Q: The target is an RND transporter from Bordetella, possibly just one domain of it.

Target sequence: MGFSRKLGSTFAMTTAMAVVSLATPMAFAQQASASGEVRRIDPAAGTVTIKHDAIAALDLPAMTLVYQAEPKLLADIKAGDKVSFTATRKDGRYIVTAISK

Starting nanobody, numbered sequentially along the chain: EVQLVESGGGLVQTGDSLRLSCAASGSIDDLIFMAWFRQAPGKQRELVARVESDGSTKYADFAKVRFTISRDTAKQTVYLQMSSLRPEDTAVYYCAVYTQLRAYWGQGTQVTVSS

A: Every structure and binding outcome here is a computed prediction, not a laboratory measurement.

Q: The first mutant changes Y to F at binder position 98, in CDR3. Y98 lies against the target's L60, M63 and Y94 and hydrogen-bonds to its D59 backbone. Is complex formation favoured or disfavoured?

A: Neither, by prediction, so the start remains the running best. F98 loses the hydrogen bond but contacts target L60, P61 and M63, suggesting that the hydroxyl is dispensable.

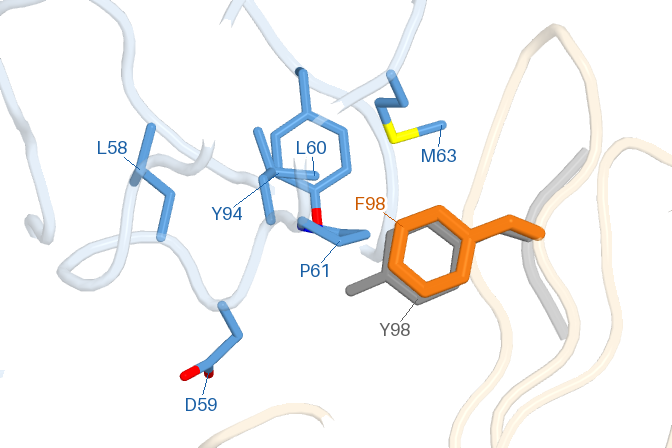
Y to F at position 98, with the old side chain gray, the new one orange, and target residues including D59, L60 and M63 blue. Each close-up shows one of several predicted models, with close polar atoms joined by dashes; the discussion ignores those that don't recur across predictions.

Q: Take I to L at position 32, L to I at 101 and A to Y at 103. The old residues meet target M63, V66 and the G92 backbone, respectively. Is the association less stable?

A: No, predicted stability is about the same. Y103 adds contacts with target R89, R93 and Y94, and I101 keeps V66. But L32 only grazes the target, and binder Y98 and R102 lose interactions, so gains and losses may cancel.

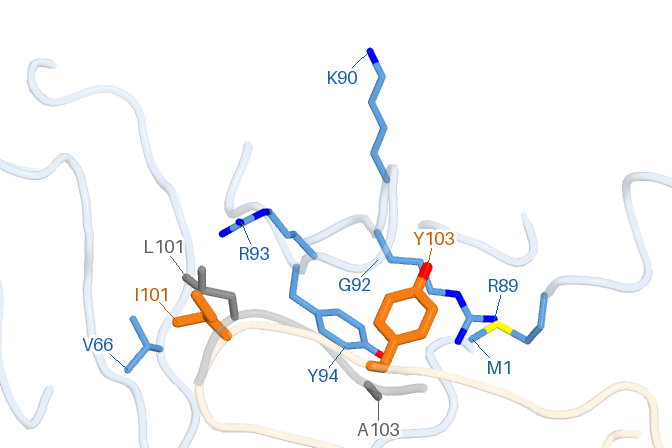
A to Y at 103 and L to I at 101, near target V66, R89 and Y94.

Q: With L to F at position 101, which rests on target V66, is binding tighter or looser?

A: It is expected to be about as tight, so the start stays. F101 also rests on V66, apparently gaining little from its ring.

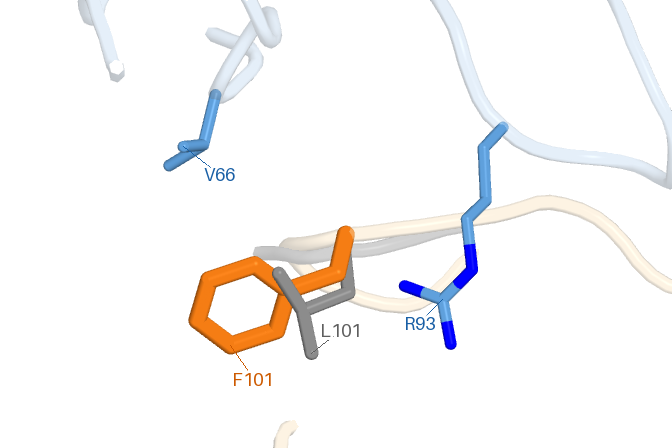
L to F at 101, beside target V66 and R93.

Q: Consider Y to V at position 98, T to L at 99 and R to T at 102. Y98 covers the target's L60 patch, T99 brushes its L65, and R102 meets its R93 and D91 backbone. Is formation favoured?

A: It is predicted to be disfavoured, with no reliable binding geometry. Losing the ring or the arginine could be responsible, but the edits cannot be separated.

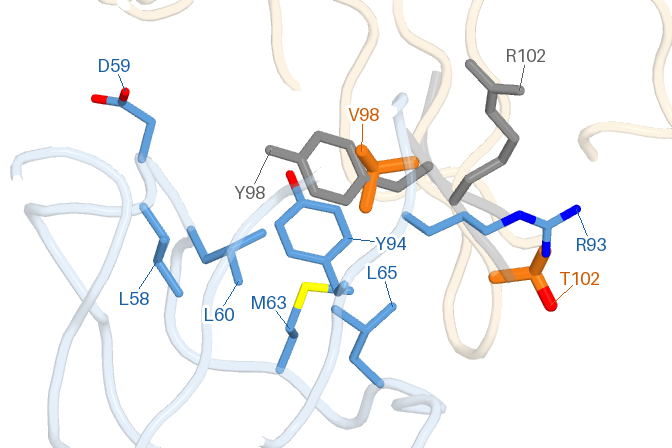
Y to V at 98 and R to T at 102, near target L60, M63 and R93.

Q: Do I to T at position 32, Y to P at 98 and L to P at 101 destabilize the association? I32 and Y98 touch target M63, and L101 touches V66.

A: Yes, the modelled association is far less stable, and its arrangement is uncertain. Prolines restrict the backbone and may distort CDR3, while all three edits remove nonpolar bulk.

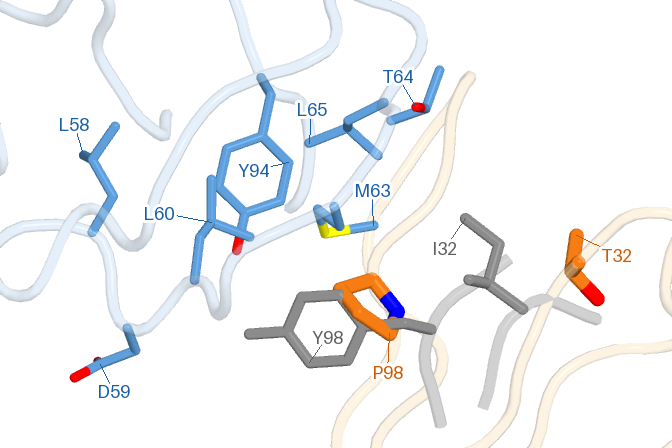
Y to P at 98 and I to T at 32, near target L60 and M63.

Q: Take Y to F at position 98, on the target's L60 patch, with Q to A at 100 and A to S at 103. Q100 and A103 form backbone hydrogen bonds with target V66 and G92. Tighter or looser?

A: Tighter, by prediction, and this becomes the running best. S103 keeps the G92 bond and also touches and hydrogen-bonds to target Y94. F98 retains the patch, while A100 loses the V66 bond. The serine is a plausible contributor, though this mutant alone cannot show that.

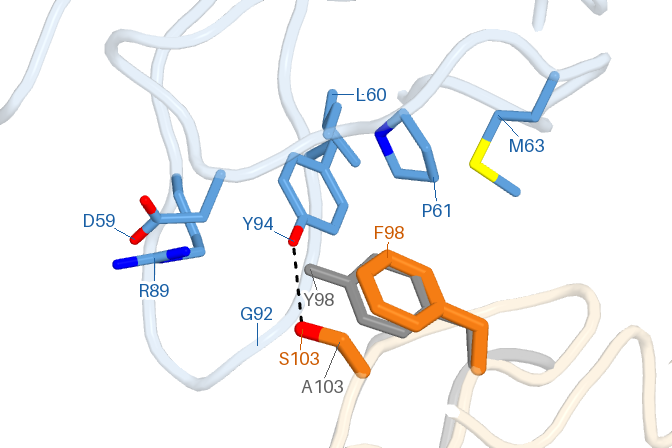
Y to F at 98 and A to S at 103, near target L60, G92 and Y94.

Q: Is formation favoured by S to G at position 103, where serine bonds to target G92 and Y94?

A: It is strongly disfavoured in the prediction. G103 keeps the G92 backbone bond but loses Y94, and binder L101 gains contact with target V66. Glycine's flexibility may add to the cost of losing the side chain.

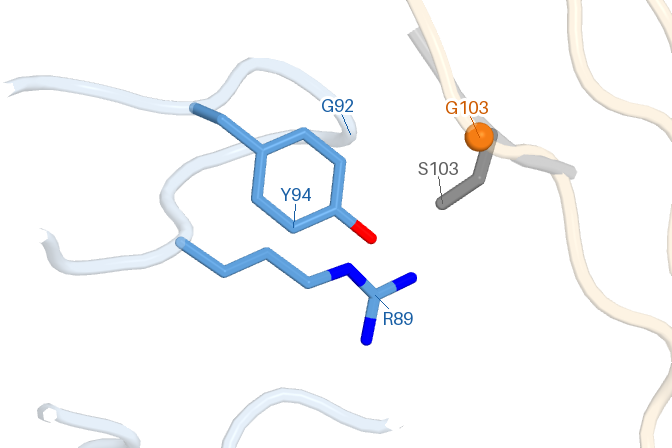
S to G at 103, beside target G92 and Y94.

Q: What of R to K at position 50, F to L at 98 and R to S at 102? The arginines bond to the target's A62 and D91 backbone, respectively, and F98 covers its L60 patch. Is the association less stable?

A: Yes, far less by prediction, with no dependable placement. Two backbone grips and an aromatic contact are at risk together, so no single edit can be blamed.

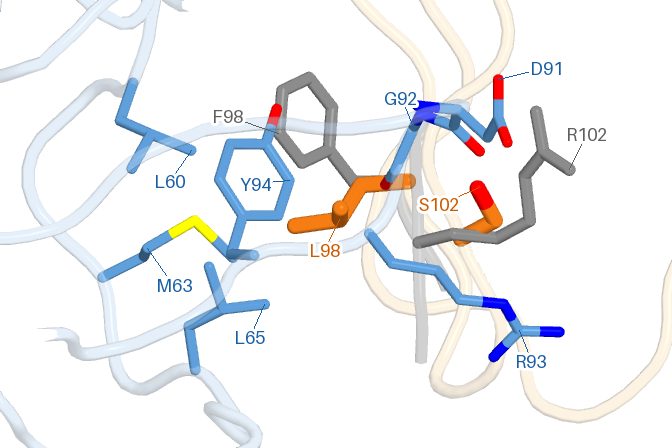
F to L at 98 and R to S at 102, overlaid on the earlier pose near target L60, D91 and R93.

Q: R102 bonds to the target's D91 backbone and lies along its G92 and R93. Does R to P at position 102 tighten or loosen binding?

A: Predicted binding is much looser, with no trustworthy pose. Proline cannot supply that hydrogen bond and may also bend the loop beside binder S103.

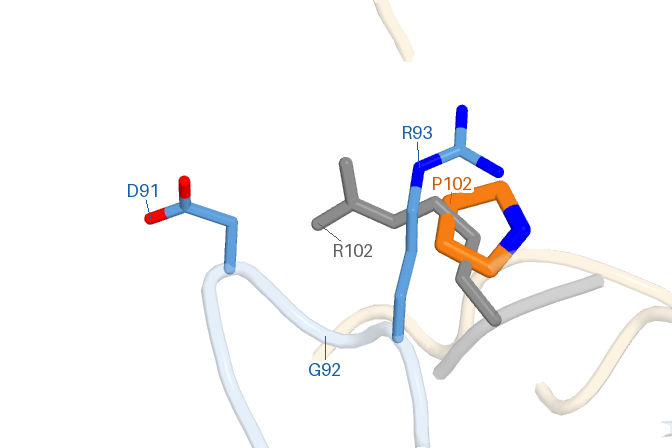
R to P at 102, overlaid on the earlier pose beside target D91, G92 and R93.

Q: Is formation favoured by I to P at position 32, R to K at 50 and S to G at 103? The old residues engage target M63, A62, and G92 with Y94, respectively.

A: The prediction strongly disfavours it and leaves the geometry unresolved. The glycine is already costly alone, so this says little about the other edits.

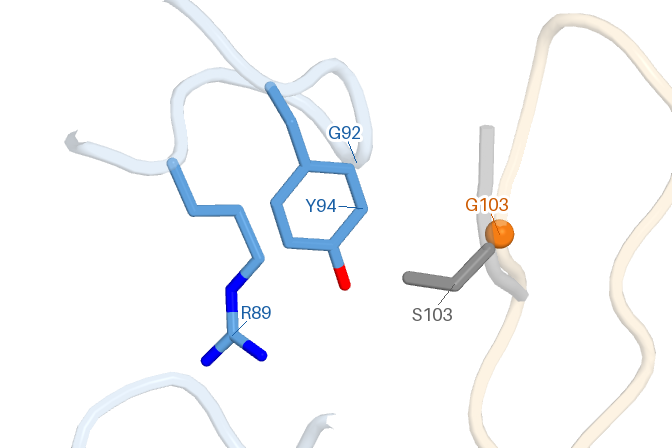
S to G at 103, overlaid on the earlier pose near target G92 and Y94.

Q: Does S to A at position 103, the contact with target G92 and Y94, make the association less stable?

A: Yes, computed stability falls. A103 keeps the G92 backbone bond but loses Y94. This reversal isolates the serine's contribution, which probably comes from its hydroxyl.

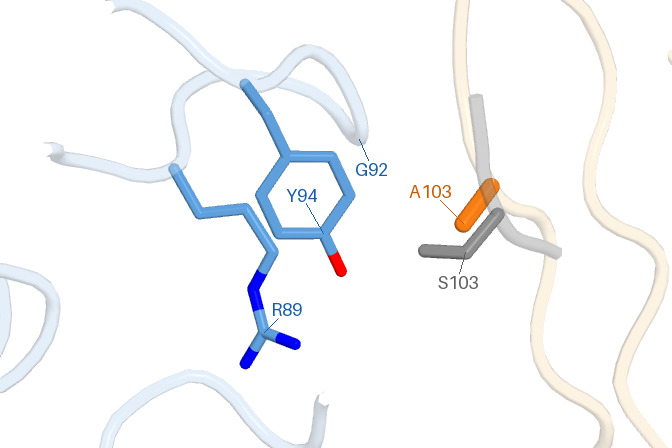
S to A at 103, beside target G92 and Y94.

Q: And S to N at position 103, against the same target G92 and Y94: tighter or looser?

A: Much looser in the model, with no reliable pose. Asparagine's amide may not suit the geometry that serine's hydroxyl finds. Size alone is a doubtful explanation, since tyrosine is accommodated in an earlier mutant.

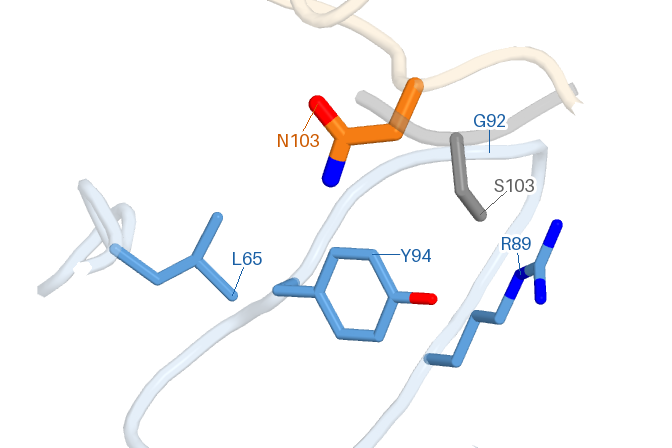
S to N at 103, near target R89, G92 and Y94.

Q: T99 only brushes target L65. Is formation favoured by T to I at position 99?

A: It is predicted to be disfavoured. I99 makes no consistent target contact, though binder L101 gains target V66. The contacts do not explain the decline.

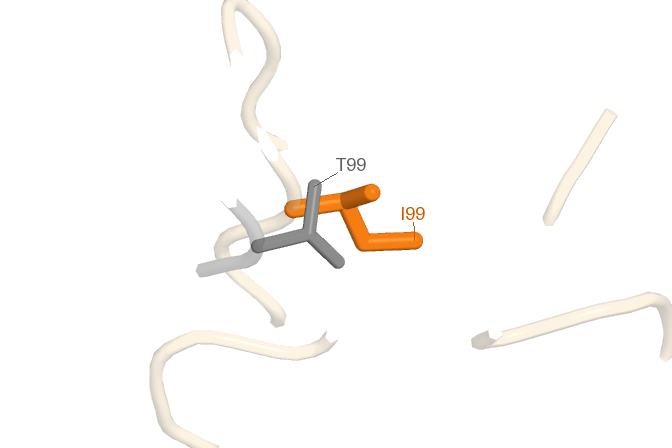
T to I at 99, with no target residue close enough to draw.

Q: Consider F to W at position 33, T to S at 99 and A to N at 100. F33, in CDR1, rests on target P61 and M63, while the others skim its L65. Is the association less stable?

A: Yes, predicted stability drops sharply, and no clear arrangement emerges. Tryptophan may crowd the site, but the CDR3 edits could also be responsible.

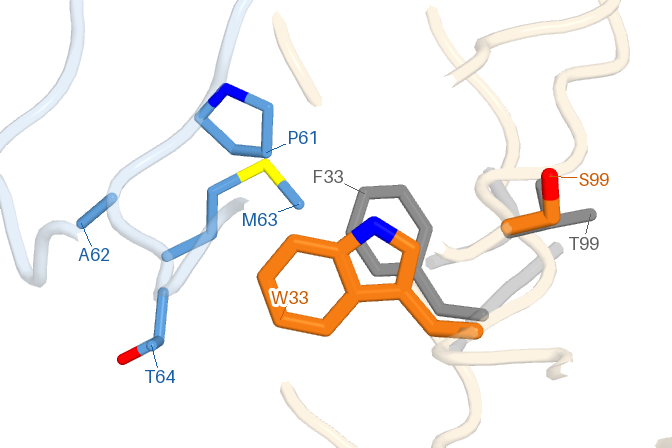
F to W at 33 and T to S at 99, near target P61 and M63.

Q: In the running best, L101 only grazes target G92 and R93. Does L to F at position 101 bind more tightly or more loosely here?

A: Far more tightly, by prediction, making it the running best. F101 contacts target V66 and R93, binder A100 gains a backbone bond to V66, and F98 reaches target P61. The same edit is neutral in the starting design, so the ring probably helps seat the loop only alongside the edits already kept.

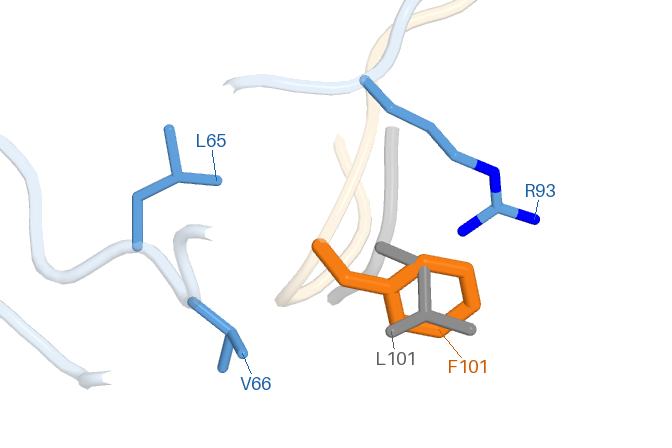
L to F at 101, beside target L65, V66 and R93.

Q: Take A to Q at position 100, F to Y at 101 and S to E at 103. A100 and F101 meet target V66, F101 also meets R93, and S103 holds G92 and Y94. Is formation favoured?

A: It is strongly disfavoured in the model. E103 keeps those hydrogen bonds and adds a salt bridge to target R89, and Q100 and Y101 touch V66. However, the pose shifts, Y101 misses R93, and binder F33, F37 and R45 lose contacts. The displacement may outweigh the new charge pair.

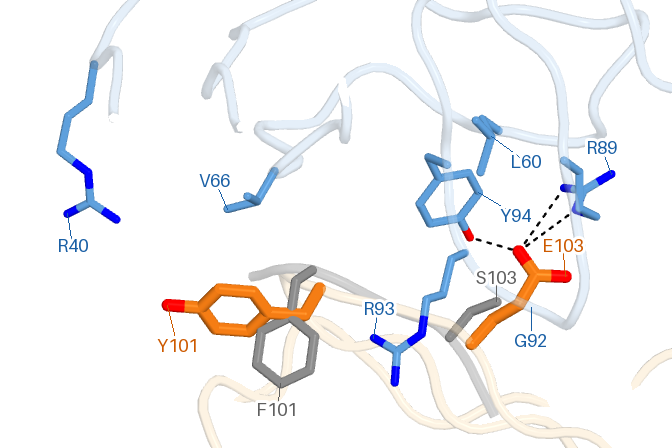
S to E at 103 and F to Y at 101, near target V66, R89 and Y94.

Q: Does F to K at position 101, which lies against target V66 and R93, destabilize the association?

A: Yes, it is expected to be less stable. K101 keeps V66 but loses R93, and binder F37 leaves target P61. Lysine's positive charge probably suits the neighbouring arginine less than a ring does.

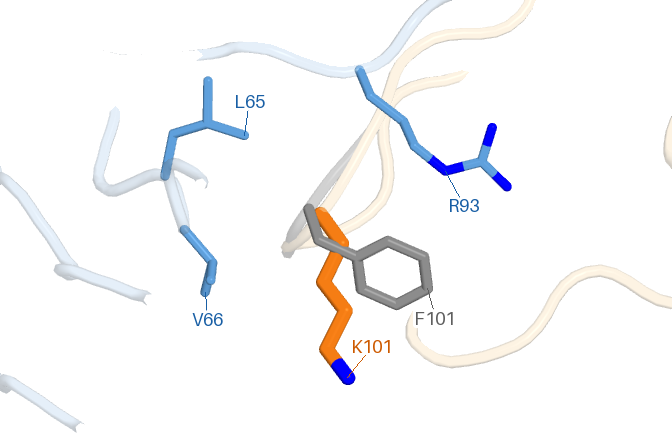
F to K at 101, beside target V66 and R93.

Q: With F to L at position 33, which rests on target P61 and M63, is binding tighter or looser?

A: Predicted binding is tighter, and this becomes the running best. L33 keeps P61, binder I32 picks up M63, and binder F37 moves from target P61 to D59. The smaller side chain may let its neighbours settle better.

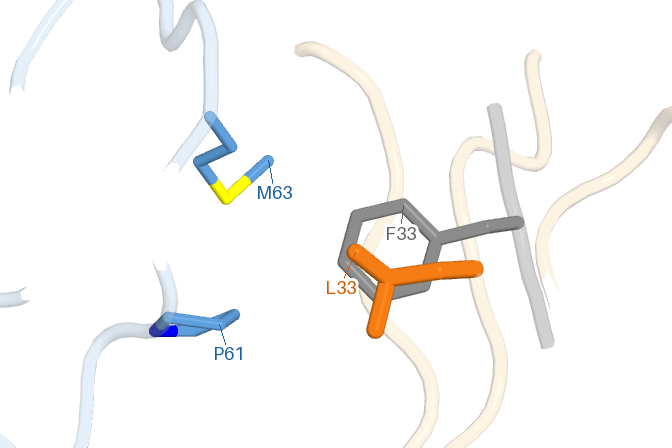
F to L at 33, beside target P61 and M63.

Q: F98 touches target L60, P61 and M63. Is formation favoured by F to M at position 98?

A: It is predicted to be strongly disfavoured. M98 keeps P61 and M63 but loses L60, suggesting that a flexible chain cannot fill this patch as a flat ring does.

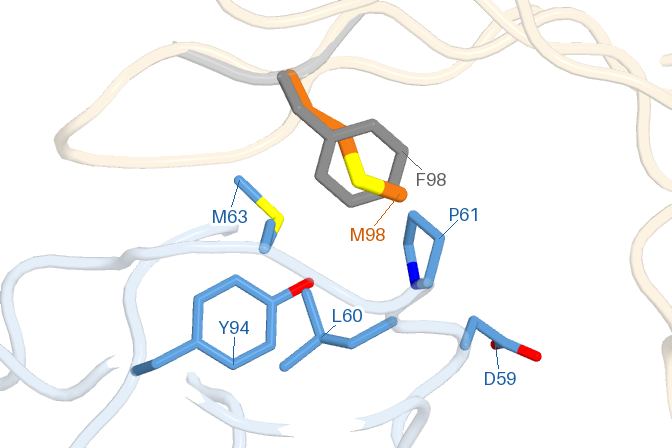
F to M at 98, near target L60, P61 and M63.

Q: Which design is best overall?

A: The one with F to L at position 33, Y to F at 98, Q to A at 100, L to F at 101 and A to S at 103. It is predicted to bind far better than the start, with a confidently modelled interface.

Its sequence: EVQLVESGGGLVQTGDSLRLSCAASGSIDDLILMAWFRQAPGKQRELVARVESDGSTKYADFAKVRFTISRDTAKQTVYLQMSSLRPEDTAVYYCAVFTAFRSYWGQGTQVTVSS

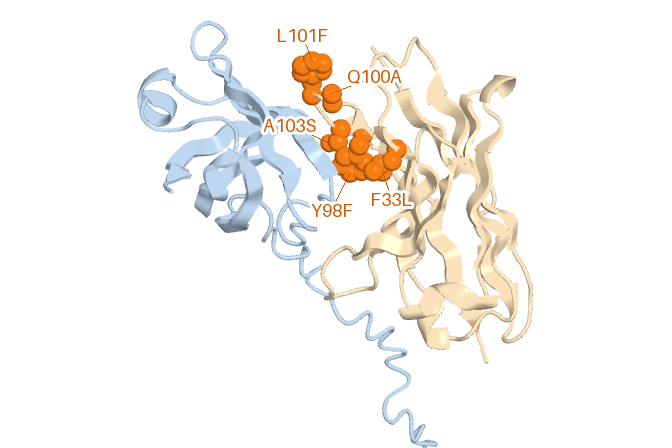
The final complex, with the target pale blue, the binder pale orange, and side chains that differ from the start as orange spheres.

Q: What does this target want from a binder?

A: The predictions favour an aromatic ring at binder position 98 over the target's nonpolar L60, P61 and M63, phenylalanine at 101 against its V66, and leucine at 33 on its P61. Serine is favoured at 103, where it bonds to target Y94.

The favoured design also hydrogen-bonds to the target's backbone, through binder R50 to A62, A100 to V66, R102 to D91 and S103 to G92. Its framework residues F37, R45 and W105 rest against target D59.

The predictions argue against methionine at binder position 98, isoleucine at 99, lysine at 101, proline at 102, and glycine, alanine or asparagine at 103. They also suggest that added contacts may not pay when the pose shifts, and that a neutral edit is worth revisiting once its neighbours change.